User: The target is deoxynucleotide monophosphate kinase from Burkholderiaceae.

Target sequence: MNYPQVIALVGNAGAGKSTVADFLTHEHGYKLVKFAGPLKNMLRAIGLNDDEVNGSLKEVPCNLLCGKTPRHAMVTLGTEWGRDLIGENFWTGLWEEETCSYLNSGFNVVVDDCRFPNEYEAIKRRGGIAWHIVRPEHAGSSIPGHRSEGALSSYYDEMHQITNQNSIDWLQFIVQRILQAHGEPA

Starting binder: DDDDDDDDDEEIEAIIDEFFEKLEAKGPTSDLDRLRLLQEFYADNKALDKIFSNDNLMGKFFKRFDEFR

Co-folded model of the target and the binder:
């Protein structure tokens, strides 16, 4: 079974993207390649730890950043420097290079932080597919009140929707069935 | 649990039949289309929790689902 080589997981925070990505990586050997990966590595090179880059300290003023927060540093480095000064496709280009390296080595790729149209276009250029993971508001979302109209909302009808309103076991089961339905016989 | 309620069984069977009637009315569909329709139908018919939380009933449902093709 030839599973899709590139899968983008699209959805609001708390929709279940990490759960689906973990399933694909653990059960199917997918490699997780994030658009924000290089940016976060640059901050780690300065000396920021995991909690500052990914966790609860992201919003806490940091002495290494002259009293600014790690979030502030990521926004300015990512947008003002990377996109505005280097190039609009700088971060997506890095993602494409790493993704192509994995694909050439025989691995499939999943990306769980696709948020902007240029990122979605990069997915499509690689022949990738996108899954829109939705957690209904009244179904016990773990992040109440955070339903953003993402920059990709006009593209949702091009994506296969996965509704995350039941157990984790059901989510993993339906993802497995959807994955098989996308697959091609070898 | 051995508590088998005939009224619930008849209601559940009617809901399952409704789903497959909707699939049949759509004509030829892809596997992805059928899976999407199942998710939408389940969202509207929470009585299906009884089926999808029970391995035997879930197995019977998906045997029919797979044979529909």
């Amino acid at each position: 079974m030839n599973y899709p080589q590139v899968i983008a997981l699209v959805g609001n925070a708390g929709a279940g993207k990490s759960t689906v990505a973990d399933f694909l990586t653990h059960e199917h050997g997918y490699k997780l390649v994030k658009f924000a990966g290089p940016l976060k590595n640059m901050l780690r090179a300065i000396g920021l730890n995991d909690d500052e880059v990914n966790g609860s300290l992201k919003e806490v003023p940091c002495n290494l950043l002259c009293g600014k927060t790690p979030r502030h540093a990521m926004v300015t480095l990512g947008t003002e420097w990377g996109r505005d000064l280097i190039g609009e496709n700088f971060w997506t280009g890095l993602w494409e290079e790493e993704t192509c390296s994995y694909l050439n080595s025989g691995f499939n790729v999943v990306v769980d932080d696709c948020r902007f149209p240029n990122e979605y276009e990069a997915i499509k250029r690689r022949g990738g597919i996108a899954w829109h993971i939705v957690r209904p508001e009244h179904a016990g979302s773990s992040i109440p009140g955070h339903r953003s109209e993402g920059a990709l909302s006009s593209y949702y009808d091009e994506m296969h929707q996965i509704t995350n309103q039941n157990s984790i076991d059901w989510l993993q089961f339906i993802v497995q069935r959807i994955l098989q339905a996308h697959g091609e016989p070898a | 649990d051995d508590d088998d309620d005939d009224d619930d069984d008849e209601e559940i069977e009617a809901i399952i039949d409704e789903f497959f009637e909707k699939l049949e009315a759509k004509g030829p569909t892809s596997d992805l289309d059928r899976l999407r329709l199942l998710q939408e139908f389940y969202a509207d018919n929470k009585a299906l929790d009884k089926i999808f939380s029970n391995d035997n009933l879930m197995g019977k449902f998906f045997k029919r689902f797979d044979e529909f093709r």

Model: All structures and outcomes here are computed, so each verdict reflects a predicted interface and not a measured affinity.

User: What does L32V+F52Y do to the starting binder?

Model: It scores far below the start, which remains the baseline. Binder L32, in helix 2, originally rests against target H160, I178, A181 and H182, while F52, in helix 3, meets target W170. Valine shortens the first side chain, and tyrosine adds a polar hydroxyl to the second. Either could disturb the packing, but the variant has no reliable placement to show how.

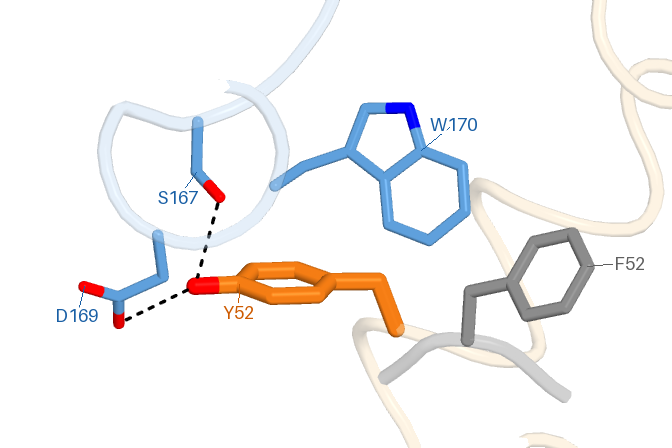
Binder F52Y beside target S167, D169 and W170, with the old side chain gray, the new one orange and target residues blue. These views use one predicted model apiece and draw its polar contacts as dashes; the text follows the consensus of the predictions, so the two can differ.

User: How about D49M+F65G?

Model: Predicted binding is greatly reduced. Binder D49 in helix 3 only grazes target N166, as F65 in helix 4 does target R177. Such light contacts do not explain the drop, and the variant's position is uncertain. Glycine might weaken helix 4.

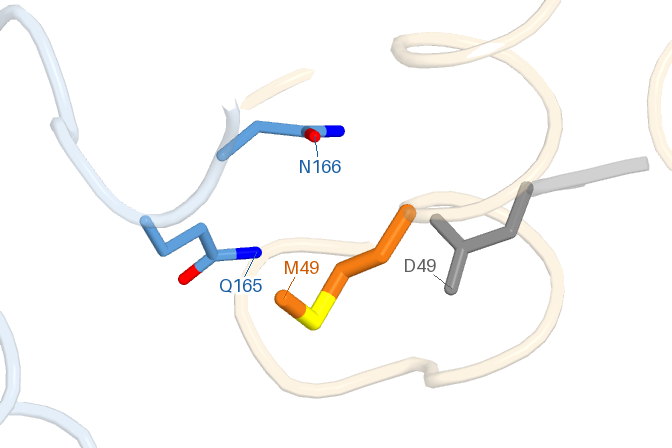
Binder D49M near target Q165 and N166.

User: And A43V+F62Q?

Model: This pair is predicted to destabilize the complex severely. Binder A43 in helix 2 just brushes target Q165, whereas F62 in helix 4 lies against target W170, F173 and R177. No dependable arrangement emerges, so the effects of branched valine and polar glutamine cannot be separated.

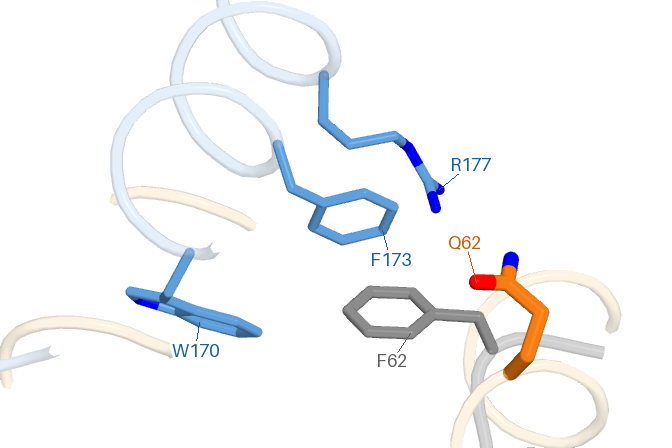
Binder F62Q, overlaid on the baseline pose, with target W170, F173 and R177.

User: What happens with L32R+Y42G?

Model: The variant scores far below the baseline and cannot be placed with confidence. Arginine brings a charge to where binder L32 meets the nonpolar target residues I178 and A181. Further along helix 2, glycine removes the ring that binder Y42 sets against target N166 and W170. Both could be costly.

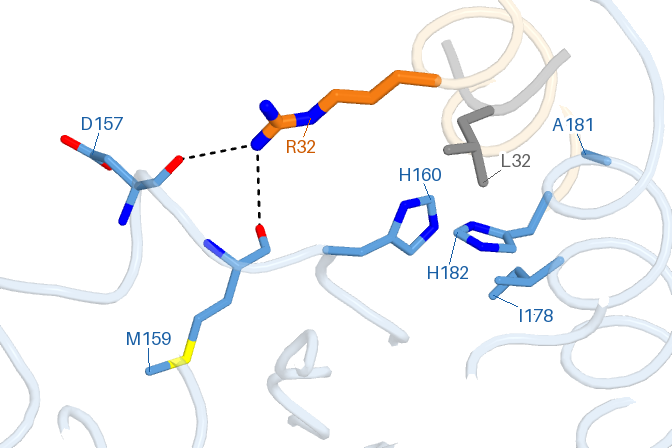
Binder L32R among target H160, I178, A181 and H182.

User: How does D31S+F62N fare?

Model: Predicted binding is improved, and this becomes the baseline. In helix 2, binder D31 hardly reaches target A181, but S31 hydrogen bonds to target E184. A neutral hydroxyl plausibly suits that acidic neighbor better than another negative charge. Binder N62 gives up the aromatic packing and only skims target F173 and R177.

Elsewhere, binder R36 gains a hydrogen bond to target H160, Q39 gains one to the backbone of target Q161, and L38 meets target I174. Binder L32, Y42 and M58 lose their packing with target I178, N166 and W170, respectively. Helix 2 may be seated better, though neither substitution can take sole credit.

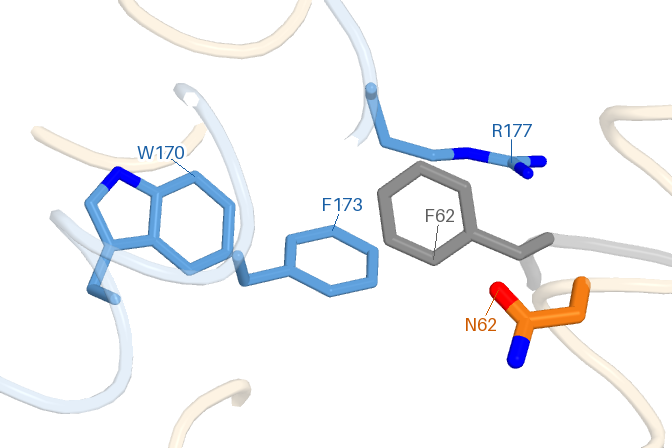
Binder F62N facing target W170, F173 and R177.

User: What does Q39L+N62W do from there?

Model: It is predicted to destabilize the complex strongly. Binder Q39, in helix 2, hydrogen bonds to the target backbone at Q161 and T163. Leucine's side chain cannot, and it lies against target I162, W170 and I174. Binder W62 covers target F173, I174 and R177, and Y42 gains a hydrogen bond to target N166, but binder L38 loses its packing and R36 its hydrogen bond. The added nonpolar contact apparently fails to repay those losses.

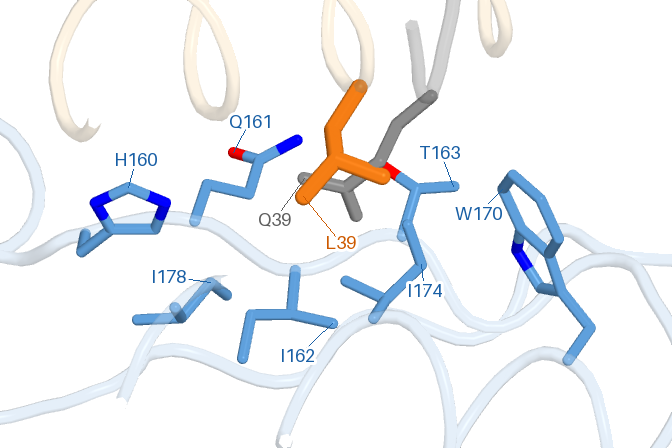
Binder Q39L with target Q161, I162, T163, W170 and I174.

User: What about L48W+N62F?

Model: It scores far below the baseline. Binder L48 in helix 3 sits against target W170, while the bulkier tryptophan finds no lasting contact. Binder F62 regains target F173 and R177, and Y42 engages target N166. However, binder L38 leaves target W170 and I174, and K46 leaves target Q165. A poorer fit around W170 is plausible, with either substitution contributing.

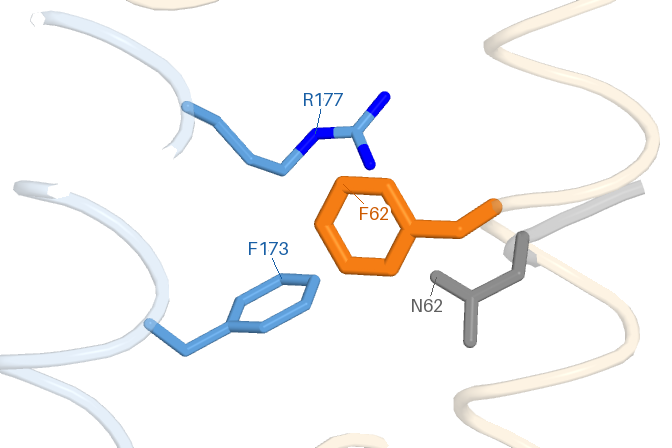
Binder N62F near target F173 and R177, with the old binder overlaid on the new pose.

User: And Q39I+Y42M?

Model: Predicted binding is sharply reduced, with no trustworthy bound arrangement. Isoleucine lacks the amide that binder Q39 offers the target backbone. Methionine replaces binder Y42's flat ring, which lies against target Q165 and W170, with a flexible chain. Either loss might loosen helix 2 from the target.

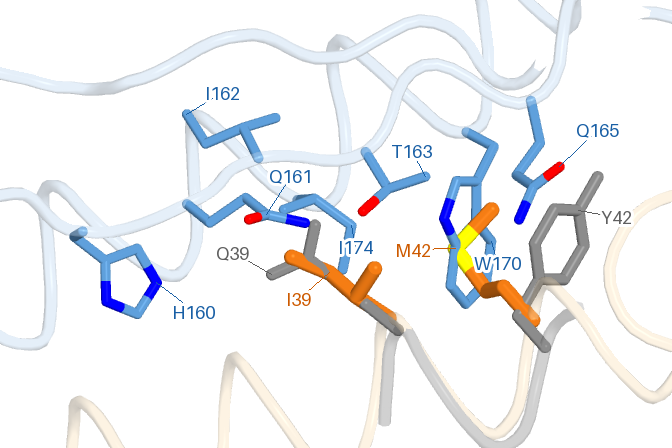
Binder Q39I+Y42M, overlaid on the baseline pose, with target Q161, T163, Q165, W170 and I174.

User: What comes of R36Y+Y42V?

Model: The pair is predicted to destabilize the complex substantially. Binder Y36 leans on target H160 where arginine makes a hydrogen bond, and the smaller V42 keeps target W170 but not Q165. New contacts appear, including a hydrogen bond from binder D49 to target N166. Yet binder L38, K46 and L48 lose packing with target I174, Q165 and W170, respectively, suggesting a less favorable fit overall.

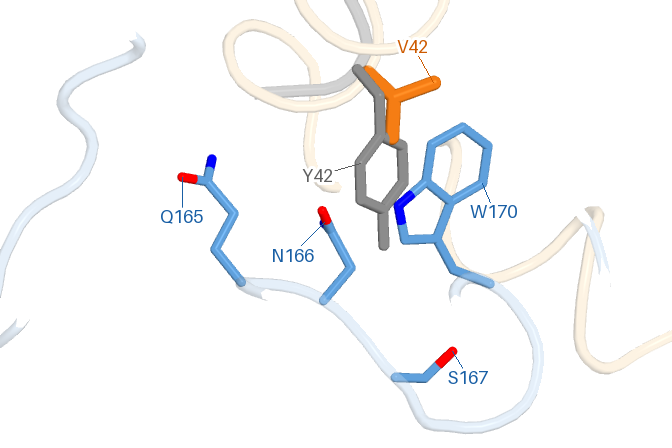
Binder Y42V beside target Q165, N166, S167 and W170.

User: How does R36Q+L38I compare?

Model: It scores far below the baseline, and its placement is unresolved. Glutamine shortens the binder side chain that reaches target H160. Binder L38, also in helix 2, fits against target W170 and I174. Isoleucine is similarly nonpolar but branches nearer the backbone, which might spoil that fit.

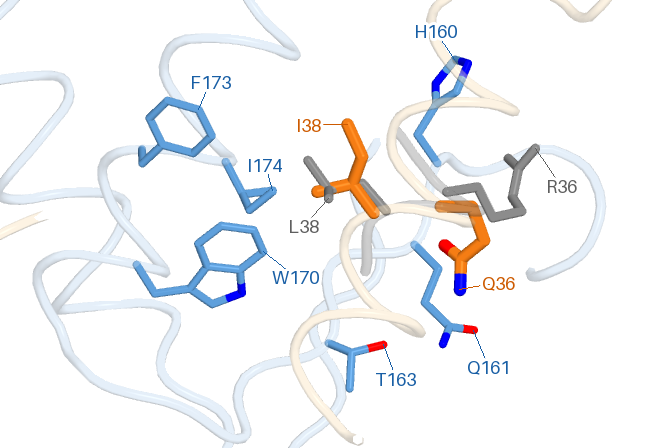
Binder R36Q+L38I with target H160, W170, F173 and I174.

User: What about Q39E+M58L?

Model: Predicted binding is greatly reduced. Binder E39 keeps the hydrogen bond to the target's T163 backbone and the contact with I174, but loses the bond to target Q161. That may be because a charged glutamate can accept hydrogen bonds but cannot donate them. In helix 4, binder L58 loses methionine's faint contact with target F173. Binder Y42 and K46 also shift from target Q165 to N166.

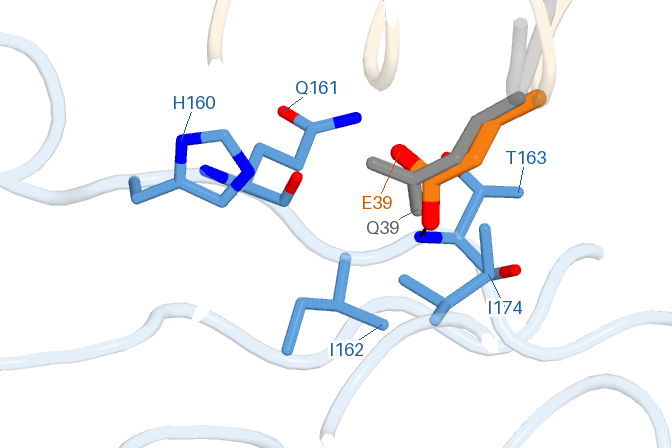
Binder Q39E near target Q161, T163 and I174.

User: And L32F+M58L?

Model: This variant scores above the baseline and replaces it. Binder F32 meets the same target residues as leucine, H160, A181 and H182, and its ring may suit the histidines better. Binder L58 only brushes target F173, as methionine does. Binder R36 loses its hydrogen bond to target H160, so that bond looks dispensable. Neither substitution is isolated, but M58L's presence here points to Q39E as the likelier problem in the previous variant.

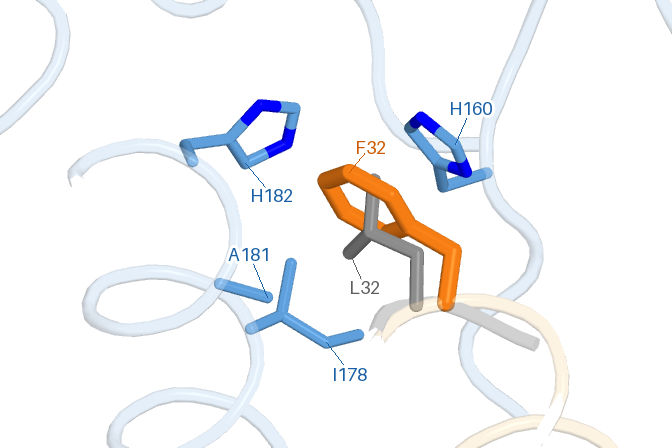
Binder L32F among target H160, I178, A181 and H182.

User: What does F52K do alone?

Model: It is predicted to destabilize the complex severely. Binder F52 spreads across target D169, W170 and F173. Lysine could in principle pair with the aspartate, but the variant has no convincing placement. The target's aromatic rings appear to need a broad nonpolar partner here.

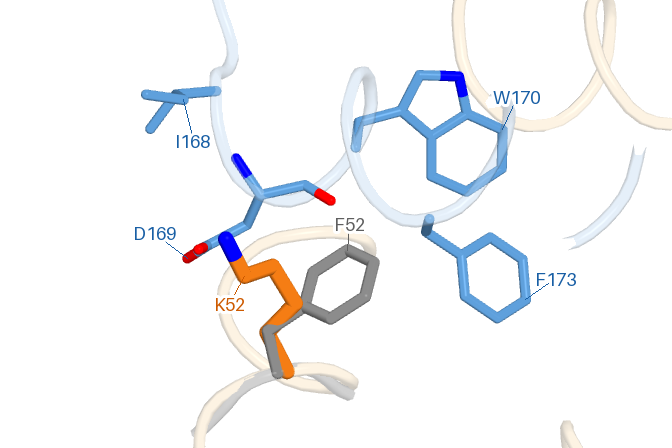
Binder F52K, overlaid on the baseline pose, with target D169, W170 and F173.

User: How about L48I?

Model: It scores far below the baseline. Binder I48 still meets target W170 and adds N166, but binder Y42 loses its packing with target Q165 and W170, and L38 with target I174. Simply moving a side chain's branch point seems enough to unsettle its neighbors.

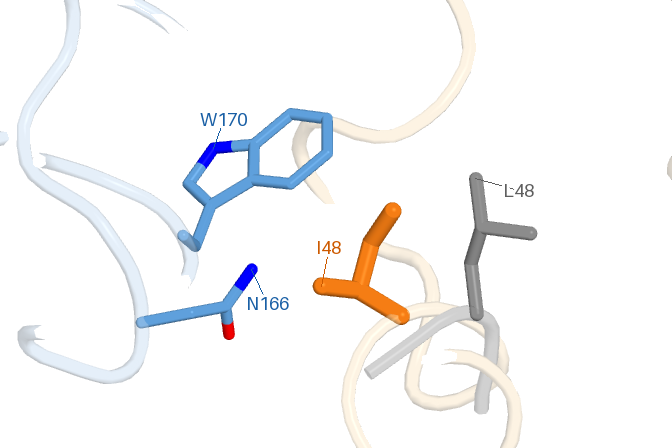
Binder L48I beside target N166 and W170.

User: What happens with Q39T?

Model: Predicted binding is sharply reduced. Binder T39 loses the hydrogen bonds to the target backbone at Q161 and T163 and only skims target W170 and I174. Binder L38, Y42 and K46 lose packing too. Threonine is polar but probably too short. Together with the leucine, isoleucine and glutamate variants, this suggests that both glutamine's reach and its amide matter.

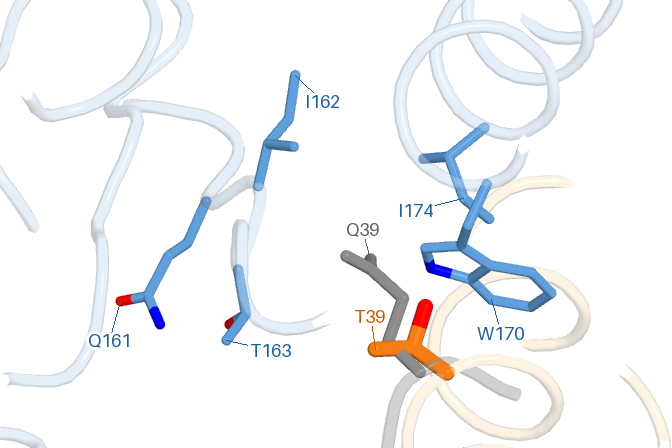
Binder Q39T with target Q161, T163, W170 and I174.

User: And F65L?

Model: This substitution is predicted to stabilize the complex, and it joins the baseline. Binder F65 rests against target R177, while L65 keeps that contact and also reaches target F173. The smaller, nonplanar side chain may settle more easily against both the ring and the arginine's hydrocarbon stem.

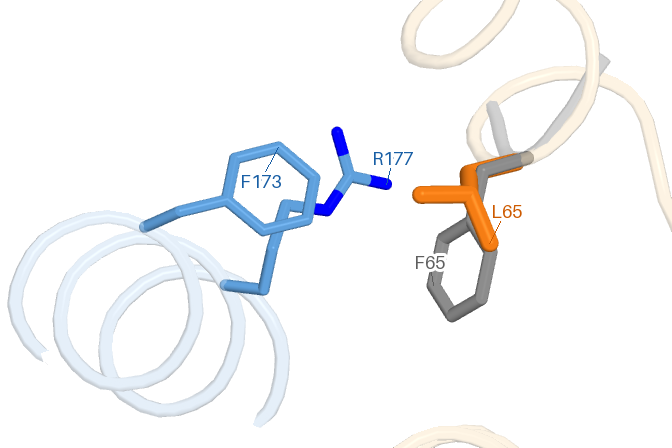
Binder F65L facing target F173 and R177.

User: What does Y42I+K46P do?

Model: It scores below the baseline, which stands. Binder I42 keeps target W170 but trades Q165 for N166. In helix 3, P46 loses lysine's light touch on target Q165. Binder L38, A43 and I51 gain packing with target F173, Q165 and W170, respectively, so contacts alone do not explain the decline. Losing the ring or constraining the backbone with proline may be responsible.

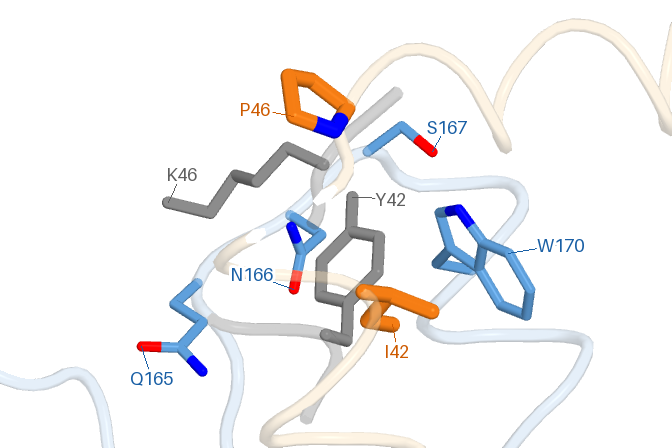
Binder Y42I+K46P near target Q165, N166, S167 and W170.

User: Which design is best overall?

Model: The one carrying D31S+L32F+M58L+F62N+F65L, which scores far above the start and has a confidently predicted interface.

Final binder: DDDDDDDDDEEIEAIIDEFFEKLEAKGPTSSFDRLRLLQEFYADNKALDKIFSNDNLLGKFNKRLDEFR

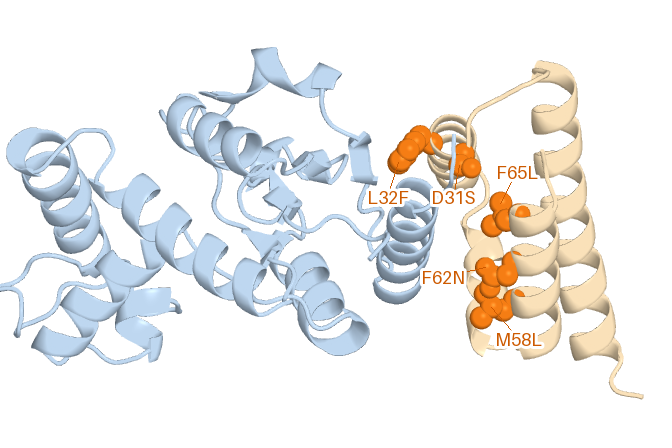
The whole final complex, with the target pale blue, the binder pale orange and side chains that differ from the start as orange spheres.

User: What does this target want from a binder?

Model: The predictions favor closely fitted nonpolar side chains along the target helix bearing W170, F173, I174, R177 and I178. Binder L38, Y42, L48 and F52 surround target W170, binder L58, F61 and L65 cover target F173, and binder L35 meets target R177 and I178. Binder F32 extends the packing to target H160, A181 and H182.

They also favor glutamine at binder position 39, hydrogen bonded to the target backbone at Q161 and T163. Other polar links join binder S31, D49 and N62 to target E184, S167 and R177, respectively, and binder D66 forms a salt bridge with target R177.

Single substitutions give the clearest guidance: the predictions favor leucine over phenylalanine at binder position 65, and argue against shortening Q39, putting lysine in place of F52 or changing the branching of L48. Paired substitutions more tentatively support keeping Y42's ring and avoiding a small or charged residue at 32. Extra packing is not favored when it comes at the cost of the backbone hydrogen bonds or the fit around target W170.